The target was a carrier domain-containing protein from Flavobacteriaceae, and the sequence used may be a single domain of it. The site was a mostly helical surface with adjoining loops, where hydrophobic side chains lay among acidic ones. The binder was a 122-residue nanobody, numbered sequentially along the chain rather than by an antibody scheme.

Target sequence: MEITEKNLKEILKKSYHGDLDEIEMTSELSQIVDSLDMLDFYMHLEETYEIQIPDEDVDKLKTFQDVKQYIEEKLN

Starting nanobody: QVQLQESGGGLVQAGGSLRLSCAASGRTSSIKVMGWFRQAPGKEREFVAAVVSSWGFTYNADSVKGRFTISRDNAKNTVSLQMNSLKPEDTAVYYCAADDSPRRLVEGAEYWGQGTQVTVSS

Predicted complex (target, then binder):
């Protein structure tokens, strides 16, 4: 399964209502998305990919690129 | 269709600790976030803490950060709030709440308990 920028944006927009075109794979999400929408995003990542993201790993997930890499590692 | 029941409230001296619990029953499969609010006399209900998955993404209001710890036991559909270093300002009715998203919980949860009184004396 390939995790794309488009897939991650589809998940994020379930809670985030701002301009998705401002977000690139290397954008620092905390500068753009507030903490409640980020929590919702992590919850939807867990549901979509059927994985668990421990609270201790959340600090590693600063960009879409970090998220893609993390989930791909979990799914292998 | 979800029922929430709080327990653990009471009277405690400043600096002390209490542990609140909330049990969920009914159609709990739609519950993805559980949390706590509180309401002091003459004030609006305010968010305290929430937990957003079985493995413990948590979110705390600034006023209780470092003093209160929320946890969830998914096997029993319960959430607990460990309250340490209590201050008279923490005196309030504490309510359990539940919803299917973090923002909905914080902004207006669908399910609420009846509340449990916490009184912190100086």
């Amino acid at each position: 399964m390939e995790i794309t920028e488009k897939n991650l944006k589809e998940i994020l927009k379930k809670s985030y209502h701002g301009d998705l075109d401002e977000i690139e794979m290397t954008s620092e999400l905390s500068q753009i998305v507030d903490s409640l929408d980020m929590l919702d995003f992590y919850m939807h990542l867990e549901e979509t990919y059927e994985i668990q993201i421990p609270d201790e790993d959340v600090d590693k997930l600063k960009t879409f690129q970090d998220v893609k890499q993390y989930i791909e590692e979990k799914l292998n | 269709q979800v029922q929430l029941q709080e327990s653990g409230g009471g009277l405690v001296q400043a600096g002390g600790s209490l542990r609140l619990s909330c049990a969920a029953s009914g159609r709990t499969s739609s519950i993805k976030v559980m949390g706590w609010f509180r309401q002091a006399p003459g004030k609006e209900r305010e968010f305290v803490a929430a937990v957003v998955s079985s493995w413990g993404f948590t979110y705390n209001a600034d006023s209780v950060k470092g003093r209160f710890t929320i946890s969830r036991d998914n096997a029993k559909n319960t959430v607990s709030l460990q309250m340490n270093s209590l201050k008279p300002e923490d005196t309030a009715v504490y309510y359990c709440a539940a919803d299917d998203s973090p923002r909905r919980l914080v902004e207006g949860a669908e399910y609420w308990g009846q509340g449990t009184q916490v009184t912190v004396s100086s």

All structures and binding outcomes described here came from computational prediction, and none was measured.

In the starting model, the nanobody's CDR2 laid Phe57 across the target's Leu39, Tyr42, Glu46, Ile53, Asp55 and Val58. From CDR3, Pro102 met target Leu39, Asp40 and Met43, while Val106 met Leu36. Binder Arg103 formed salt bridges with Asp34 and Asp37, and CDR1's Lys32 formed one with Glu47. This design was the first parent sequence, the best design so far against which a candidate was compared.

The first candidate combined Y59F in CDR2 with D100S in CDR3, and according to the prediction it bound worse than the parent sequence. Tyr59 had rested on target Leu36 and Leu39, while Asp100 only grazed Met43. The edits removed a hydroxyl and a charge, but the candidate could not be placed reliably, leaving the cause open.

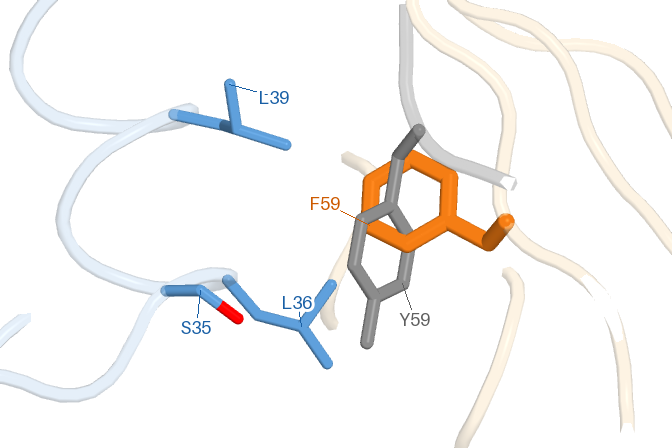
Y59F near target Ser35, Leu36 and Leu39, with the old side chain gray, the new one orange and target residues blue. In every panel, a dashed line is a polar contact in that particular model; the discussion ignores those that don't recur across predictions.

Following W55H in CDR2, the modelled complex showed impaired binding. Trp55 had leaned on target Gln52, and the smaller, more polar histidine may have offered a poorer surface, though no dependable pose emerged to show this.

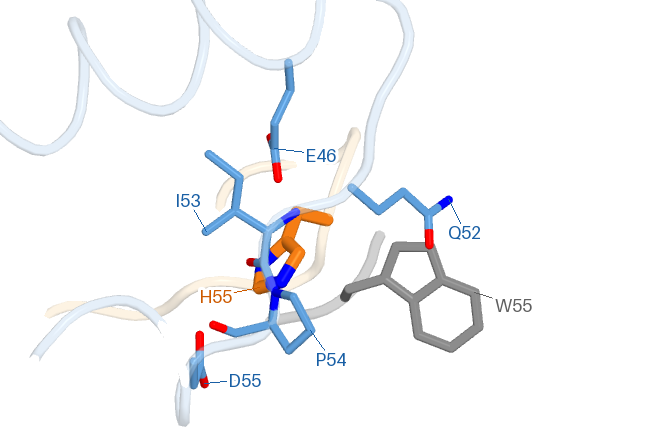
W55H near target Glu46, Gln52 and Ile53.

When T58I in CDR2 and R103N in CDR3 were introduced together, predicted binding declined. Thr58 had only brushed target Asp55, whereas Arg103 had paired with Asp34 and Asp37 and lain against Leu36. The binding mode became uncertain, and either edit could have been responsible.

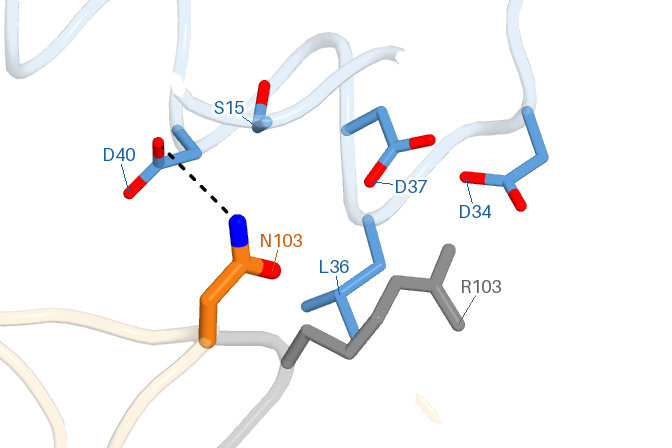
R103N near target Asp34, Leu36 and Asp37.

Swapped into the parent sequence, V33I, F57I, P102Y and R103K impaired computed binding. Val33 in CDR1 had no lasting contact, but the other edits altered Phe57's broad packing, Pro102's fit against target Leu39, Asp40 and Met43, and the reach of the charge at 103. With no trustworthy pose, their effects could not be separated.

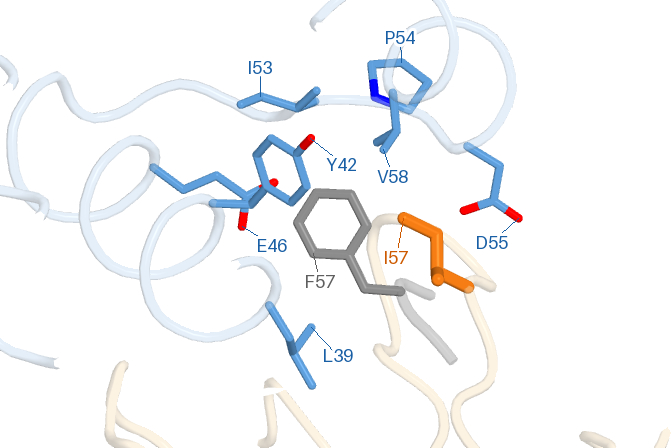
F57I near target Leu39, Tyr42, Ile53 and Val58.

R103N alone was predicted to bind worse than the parent sequence, and gave no settled pose. Short, neutral asparagine cannot form salt bridges with target Asp34 and Asp37, a plausible cost if nothing made up for them.

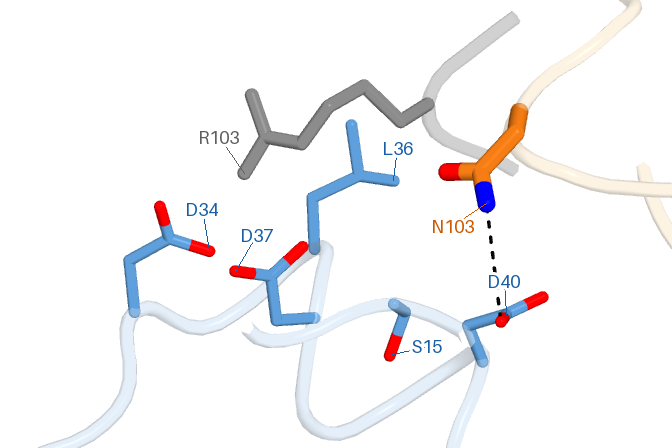
R103N near target Asp34, Asp37 and Asp40.

Following S53R in CDR2 together with R103S, the complex showed essentially unchanged predicted binding. Ser53 had grazed target Glu46, and Arg53 found no steady partner. Ser103 gave up the salt bridges but kept Leu36 and hydrogen-bonded to Asp40, including through the backbone. The pose shifted, bringing binder Trp55 onto Glu50 and Glu107 onto Leu36, while Lys32 left Met43 and Tyr59 left Leu36. The new arrangement apparently offset the losses, and the parent sequence was kept.

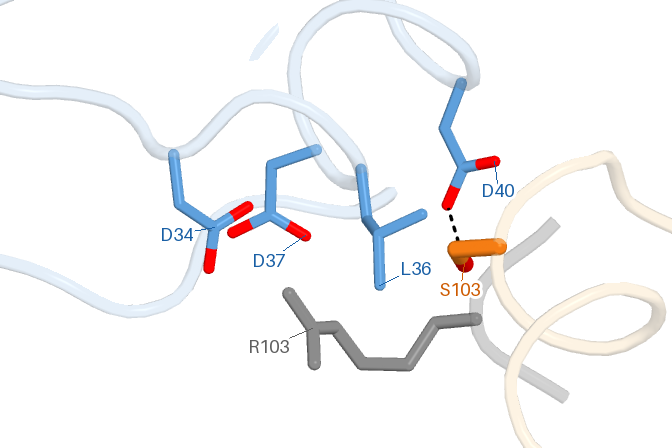
R103S near target Asp34, Leu36, Asp37 and Asp40.

When S53R was introduced alone, modelled binding declined and the nanobody's placement became unreliable. A positive charge near target Glu46 evidently did not suffice, and arginine's effect seemed to depend on the residue at 103.

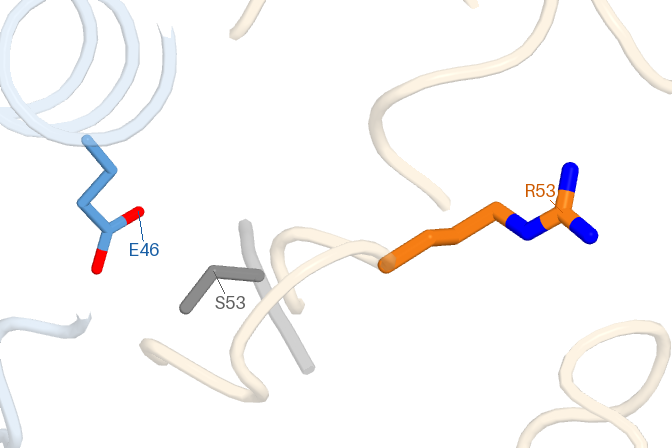
S53R near target Glu46.

Swapped in together, the CDR2 edits W55G and F57I greatly boosted predicted binding. Trp55's contact with target Gln52 gave way to a backbone hydrogen bond from Gly55 to Glu46. Ile57 kept the hydrophobic partners Leu39, Tyr42, Ile53 and Val58 while releasing the acidic Glu46 and Asp55. Binder Ser54 now hydrogen-bonded to Glu46, and Thr58 packed against Asp55 with a backbone hydrogen bond, although Tyr59 lost Leu39. Shedding bulk probably let the loop settle close enough to satisfy both carboxylates. Neither edit was isolated, and the pair went forward in the new parent sequence.

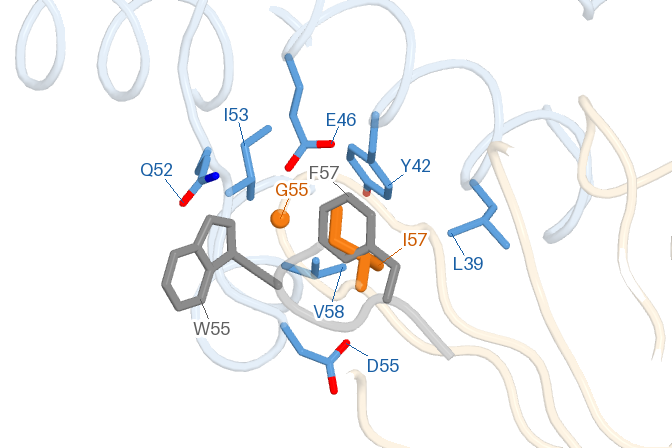
F57I and W55G near target Leu39, Tyr42, Glu46 and Asp55.

According to the prediction, a candidate with V52F, G55I, I57R and P102R bound far worse than the parent sequence. Val52 in CDR2 had rested on target Leu39 and Met43, next to the surface covered by Ile57 and Pro102. Every edit added bulk, and the arginines brought charge to a largely hydrophobic patch. No reliable pose remained to single one out.

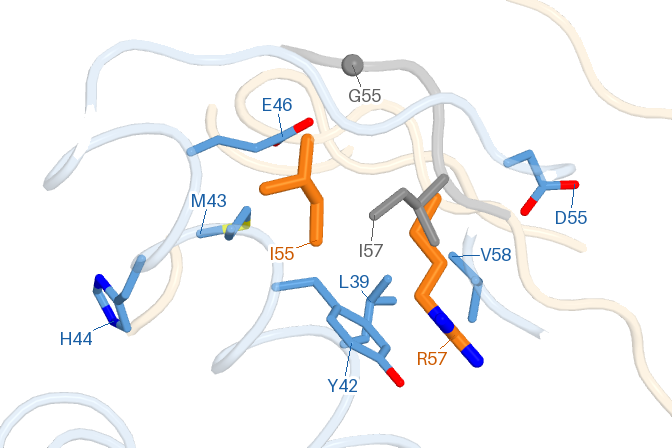
I57R and G55I, laid onto the earlier design's pose, near target Leu39, Tyr42 and Glu46.

Following Y59G in CDR2, the complex showed impaired computed binding. Tyr59 had covered target Ser35 and Leu36, and glycine held no steady contact, so lost packing was the likely cost. The hydrogen bond to Glu46 also passed from binder Ser54 to Ser53.

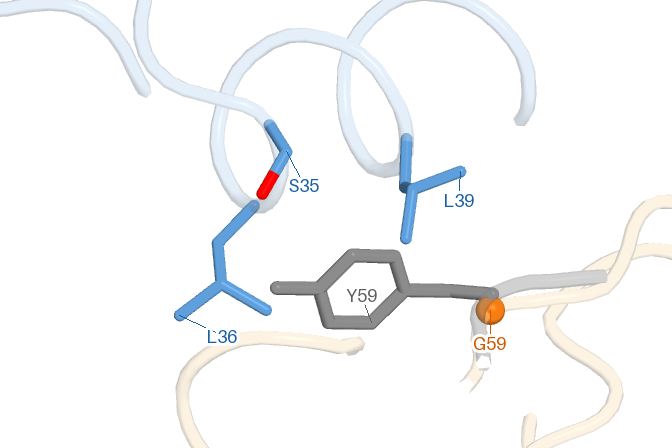
Y59G near target Ser35, Leu36 and Leu39.

When V52R in CDR2 and V106Y in CDR3 were introduced, predicted binding declined sharply. Both valines had met hydrophobic target residues, Val52 at Leu39 and Met43 and Val106 at Leu36. Larger, more polar replacements may not have fitted, but the model found no convincing placement.

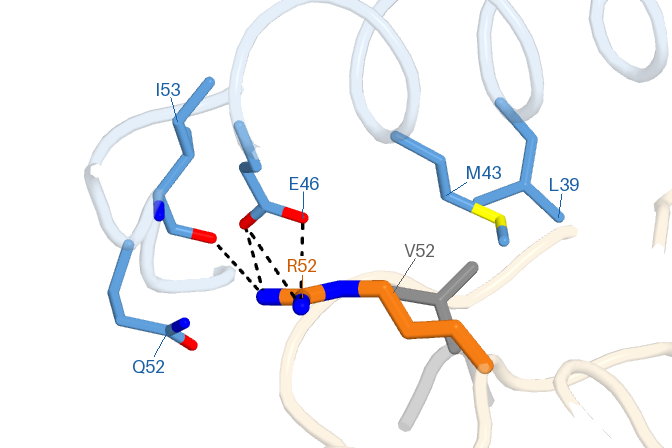
V52R near target Leu39, Met43 and Glu46.

Swapped into the parent sequence, G55S severely impaired modelled binding. Serine still hydrogen-bonded to target Glu46, but Gly55's backbone bond was gone, as were binder Ser54's bond to Glu46 and Thr58's packing on Asp55. So large a cost for so small a side chain suggested that the loop needed glycine's backbone freedom or close approach.

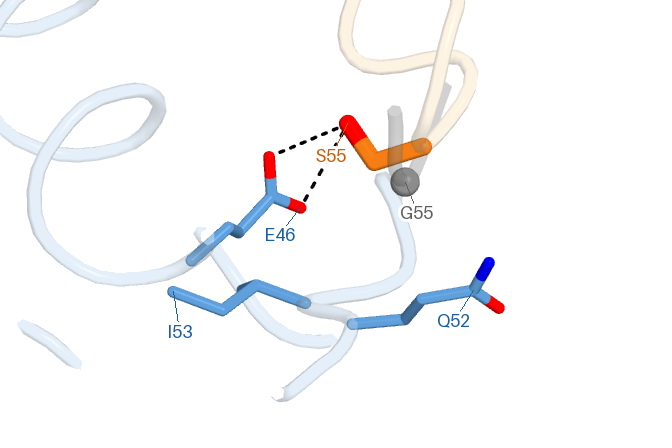
G55S near target Glu46, Gln52 and Ile53.

The P102I candidate was predicted to bind better than the parent sequence. In CDR3, Pro102 had packed against target Leu39, Asp40 and Met43, whereas Ile102 kept Leu39 and made a backbone hydrogen bond to Asp40. Proline lacks an amide hydrogen, so freeing that donor may explain the gain. Elsewhere, binder Gly56 gained a backbone bond to Asp55, Lys32 packed on Glu47, and Ile57 traded Ile53 for Glu46. Val52 lost Leu39, and Gly55 its bond to Glu46. The edit was carried forward.

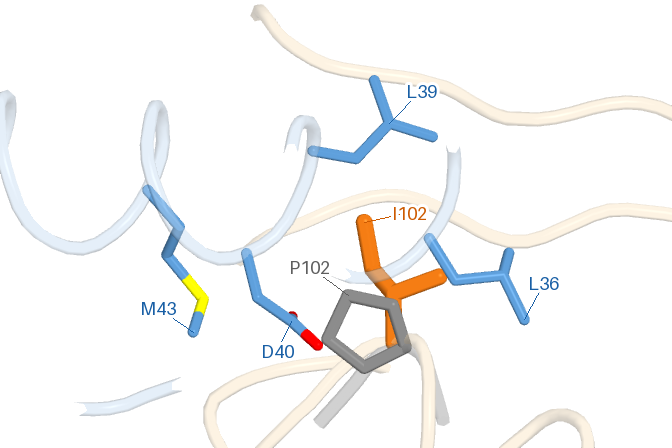
P102I near target Leu39, Asp40 and Met43.

Following I57R in CDR2, predicted binding was impaired. Ile57 had packed against target Tyr42 and Glu46, but arginine merely skimmed these and their neighbors, forming no salt bridge. Hydrogen bonds from binder Gly56 and Thr58 to Asp55 disappeared, although Gly55 regained Glu46 and Ile102 met Asp40. A long, charged side chain seemed ill suited to this hydrophobic patch.

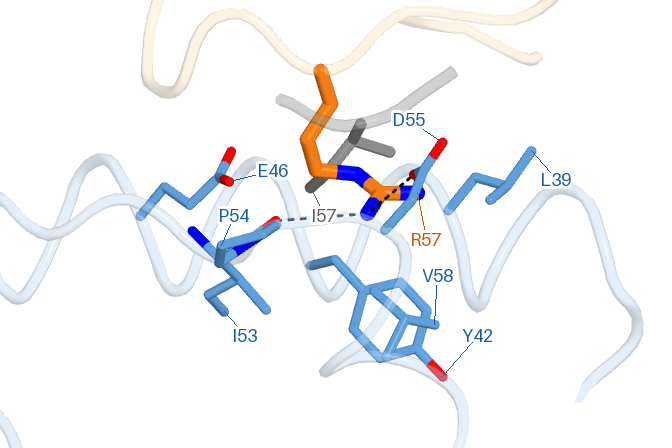
I57R near target Leu39, Tyr42, Glu46 and Asp55.

When D100L was introduced into CDR3, computed binding held about steady. Both side chains only grazed target Met43, which binder Lys32 stopped touching. Position 100 appeared too peripheral for its chemistry to matter much, and the edit was not kept.

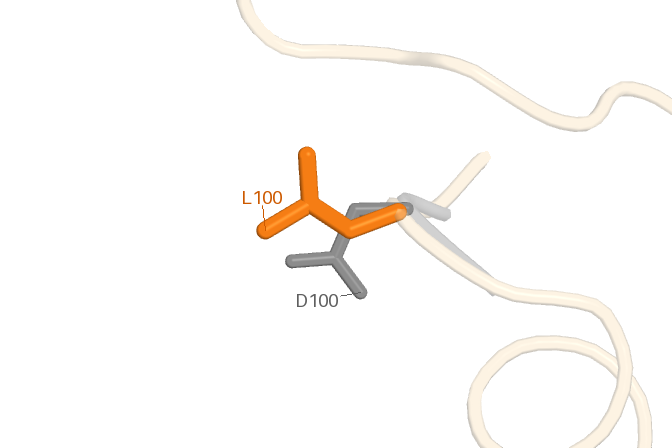
D100L, with no target residue close enough to be drawn.

Swapped in as a set, S29D, I31T, S53W and S101M boosted predicted binding. Positions 29 and 31 in CDR1 and 53 in CDR2 had no steady target contact before or after. In CDR3, Ser101 had brushed target Asp40 and Met43, and the longer Met101 packed against Ser15 and Asp40. Binder Val33 replaced Lys32 on Met43, and Gly56 lost its bond to Asp55. Methionine's reach was the most visible explanation, but it was never tested alone. All four edits entered the parent sequence.

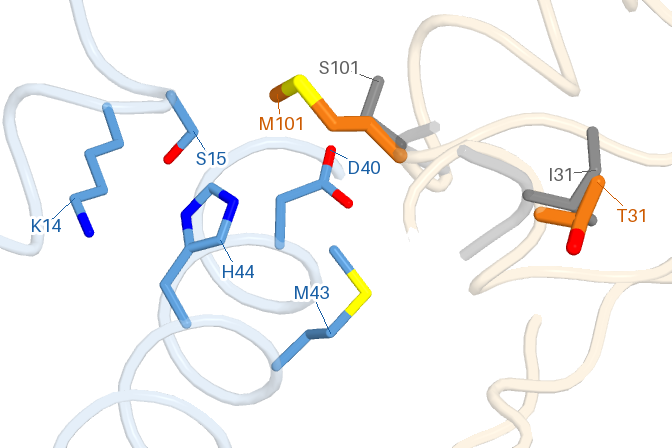
S101M and I31T, with target Ser15, Asp40 and Met43 among the residues drawn.

According to the prediction, restoring the CDR2 aromatics with G55W and I57F made binding far worse. Trp55 touched target Glu46, Glu50, Ile51 and Gln52, but without glycine's backbone bond to Glu46. Phe57 kept Leu39 while losing Tyr42 and Val58, and binder Thr58 lost its backbone bond to Asp55. The rings probably held the loop away from its closer fit.

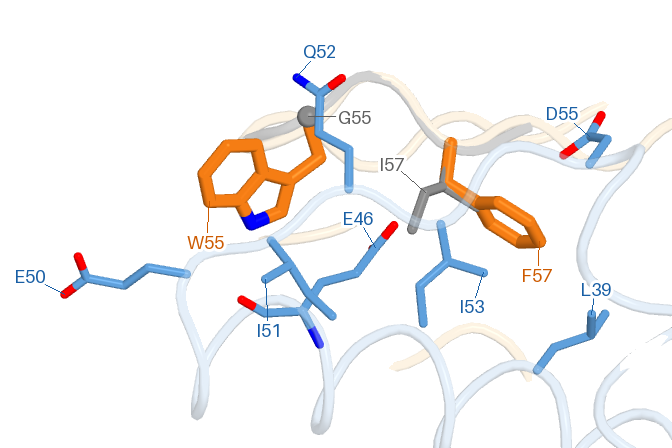
G55W and I57F, with the old binder laid onto the new pose, near target Leu39, Glu46 and Gln52.

Following V52F and G55I in CDR2, the modelled complex showed greatly impaired binding. Phe52 added target Leu39 to Val52's contact with Met43, and Ile55 packed on Glu46 and Ile53 in place of the backbone bond. Binder Lys32 replaced Val33 on Met43 and Ile102 reached Leu36, but Thr58 lost its hydrogen bonds to Asp55. The extra packing apparently could not repay the lost polar contacts.

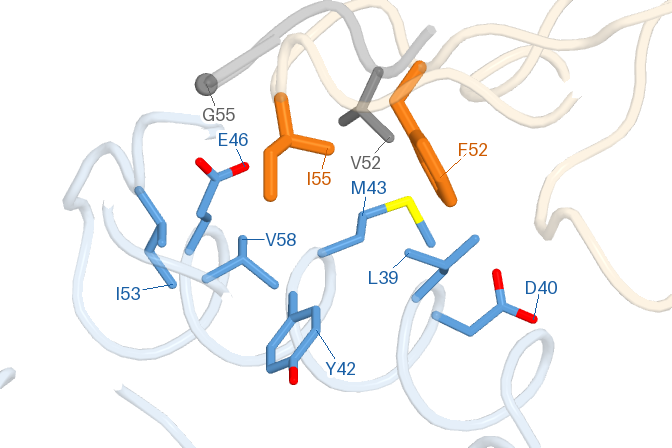
G55I and V52F near target Leu39, Met43, Glu46 and Ile53.

When V52A, S54R, M101S and I102G were introduced, predicted binding fell steeply. These edits trimmed the CDR2 and CDR3 side chains resting on target Met43, Ser15, Asp40 and Leu39, and replaced the serine bonded to Glu46. No credible pose formed, so the loss could not be apportioned.

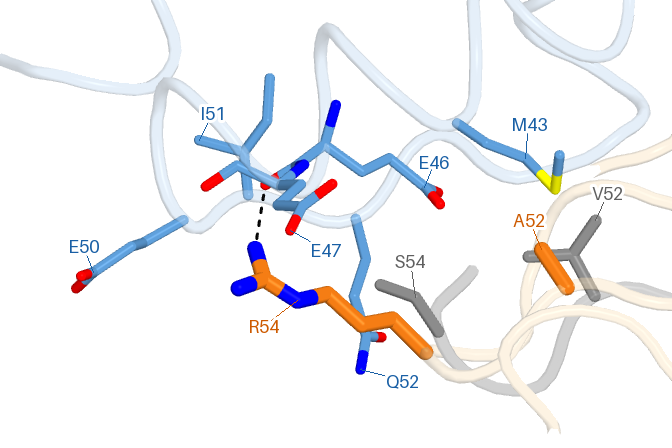
S54R and V52A near target Met43, Glu46 and Glu47.

The best design overall carried S29D, I31T, S53W, W55G, F57I, S101M and P102I. It was predicted to bind far better than the starting nanobody, with a confidently modelled interface.

Final nanobody: QVQLQESGGGLVQAGGSLRLSCAASGRTDSTKVMGWFRQAPGKEREFVAAVVWSGGITYNADSVKGRFTISRDNAKNTVSLQMNSLKPEDTAVYYCAADDMIRRLVEGAEYWGQGTQVTVSS

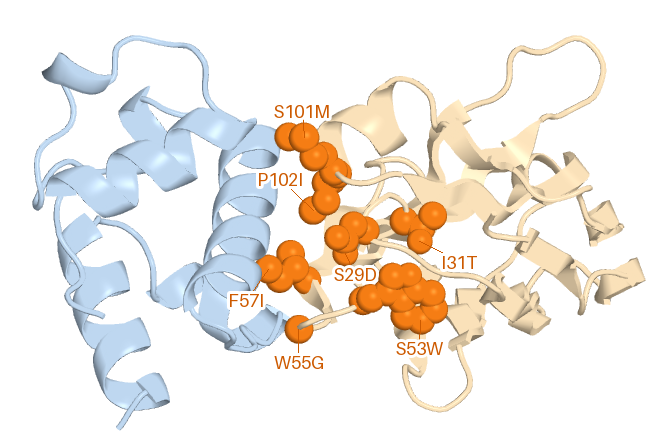
The whole final complex, with the target pale blue, the binder pale orange and side chains that differ from the start as orange spheres.

The predictions favored a compact CDR2 lying close to the target. Binder Gly55 and Ser54 hydrogen-bonded to target Glu46, Thr58 engaged Asp55, and a medium-sized hydrophobe, Ile57, covered Leu39, Tyr42 and Val58. Binder Val33 and Val52 met Met43, while Tyr59 and Val106 covered Leu36. In CDR3, the models favored a hydrophobe with a free backbone amide at 102, facing Leu39 and Asp40, and possibly a long side chain at 101 reaching Ser15. Positive charge fitted at the edges, with binder Lys32 against Glu47 and Arg103 against Asp34 and Asp37, although serine at 103 was tolerated alongside S53R in a shifted pose. The predictions disfavored every side chain tried in place of Gly55, arginine at 57, glycine at 59 and asparagine at 103. Bulk at 52 also looked risky, though it was only tried with other edits.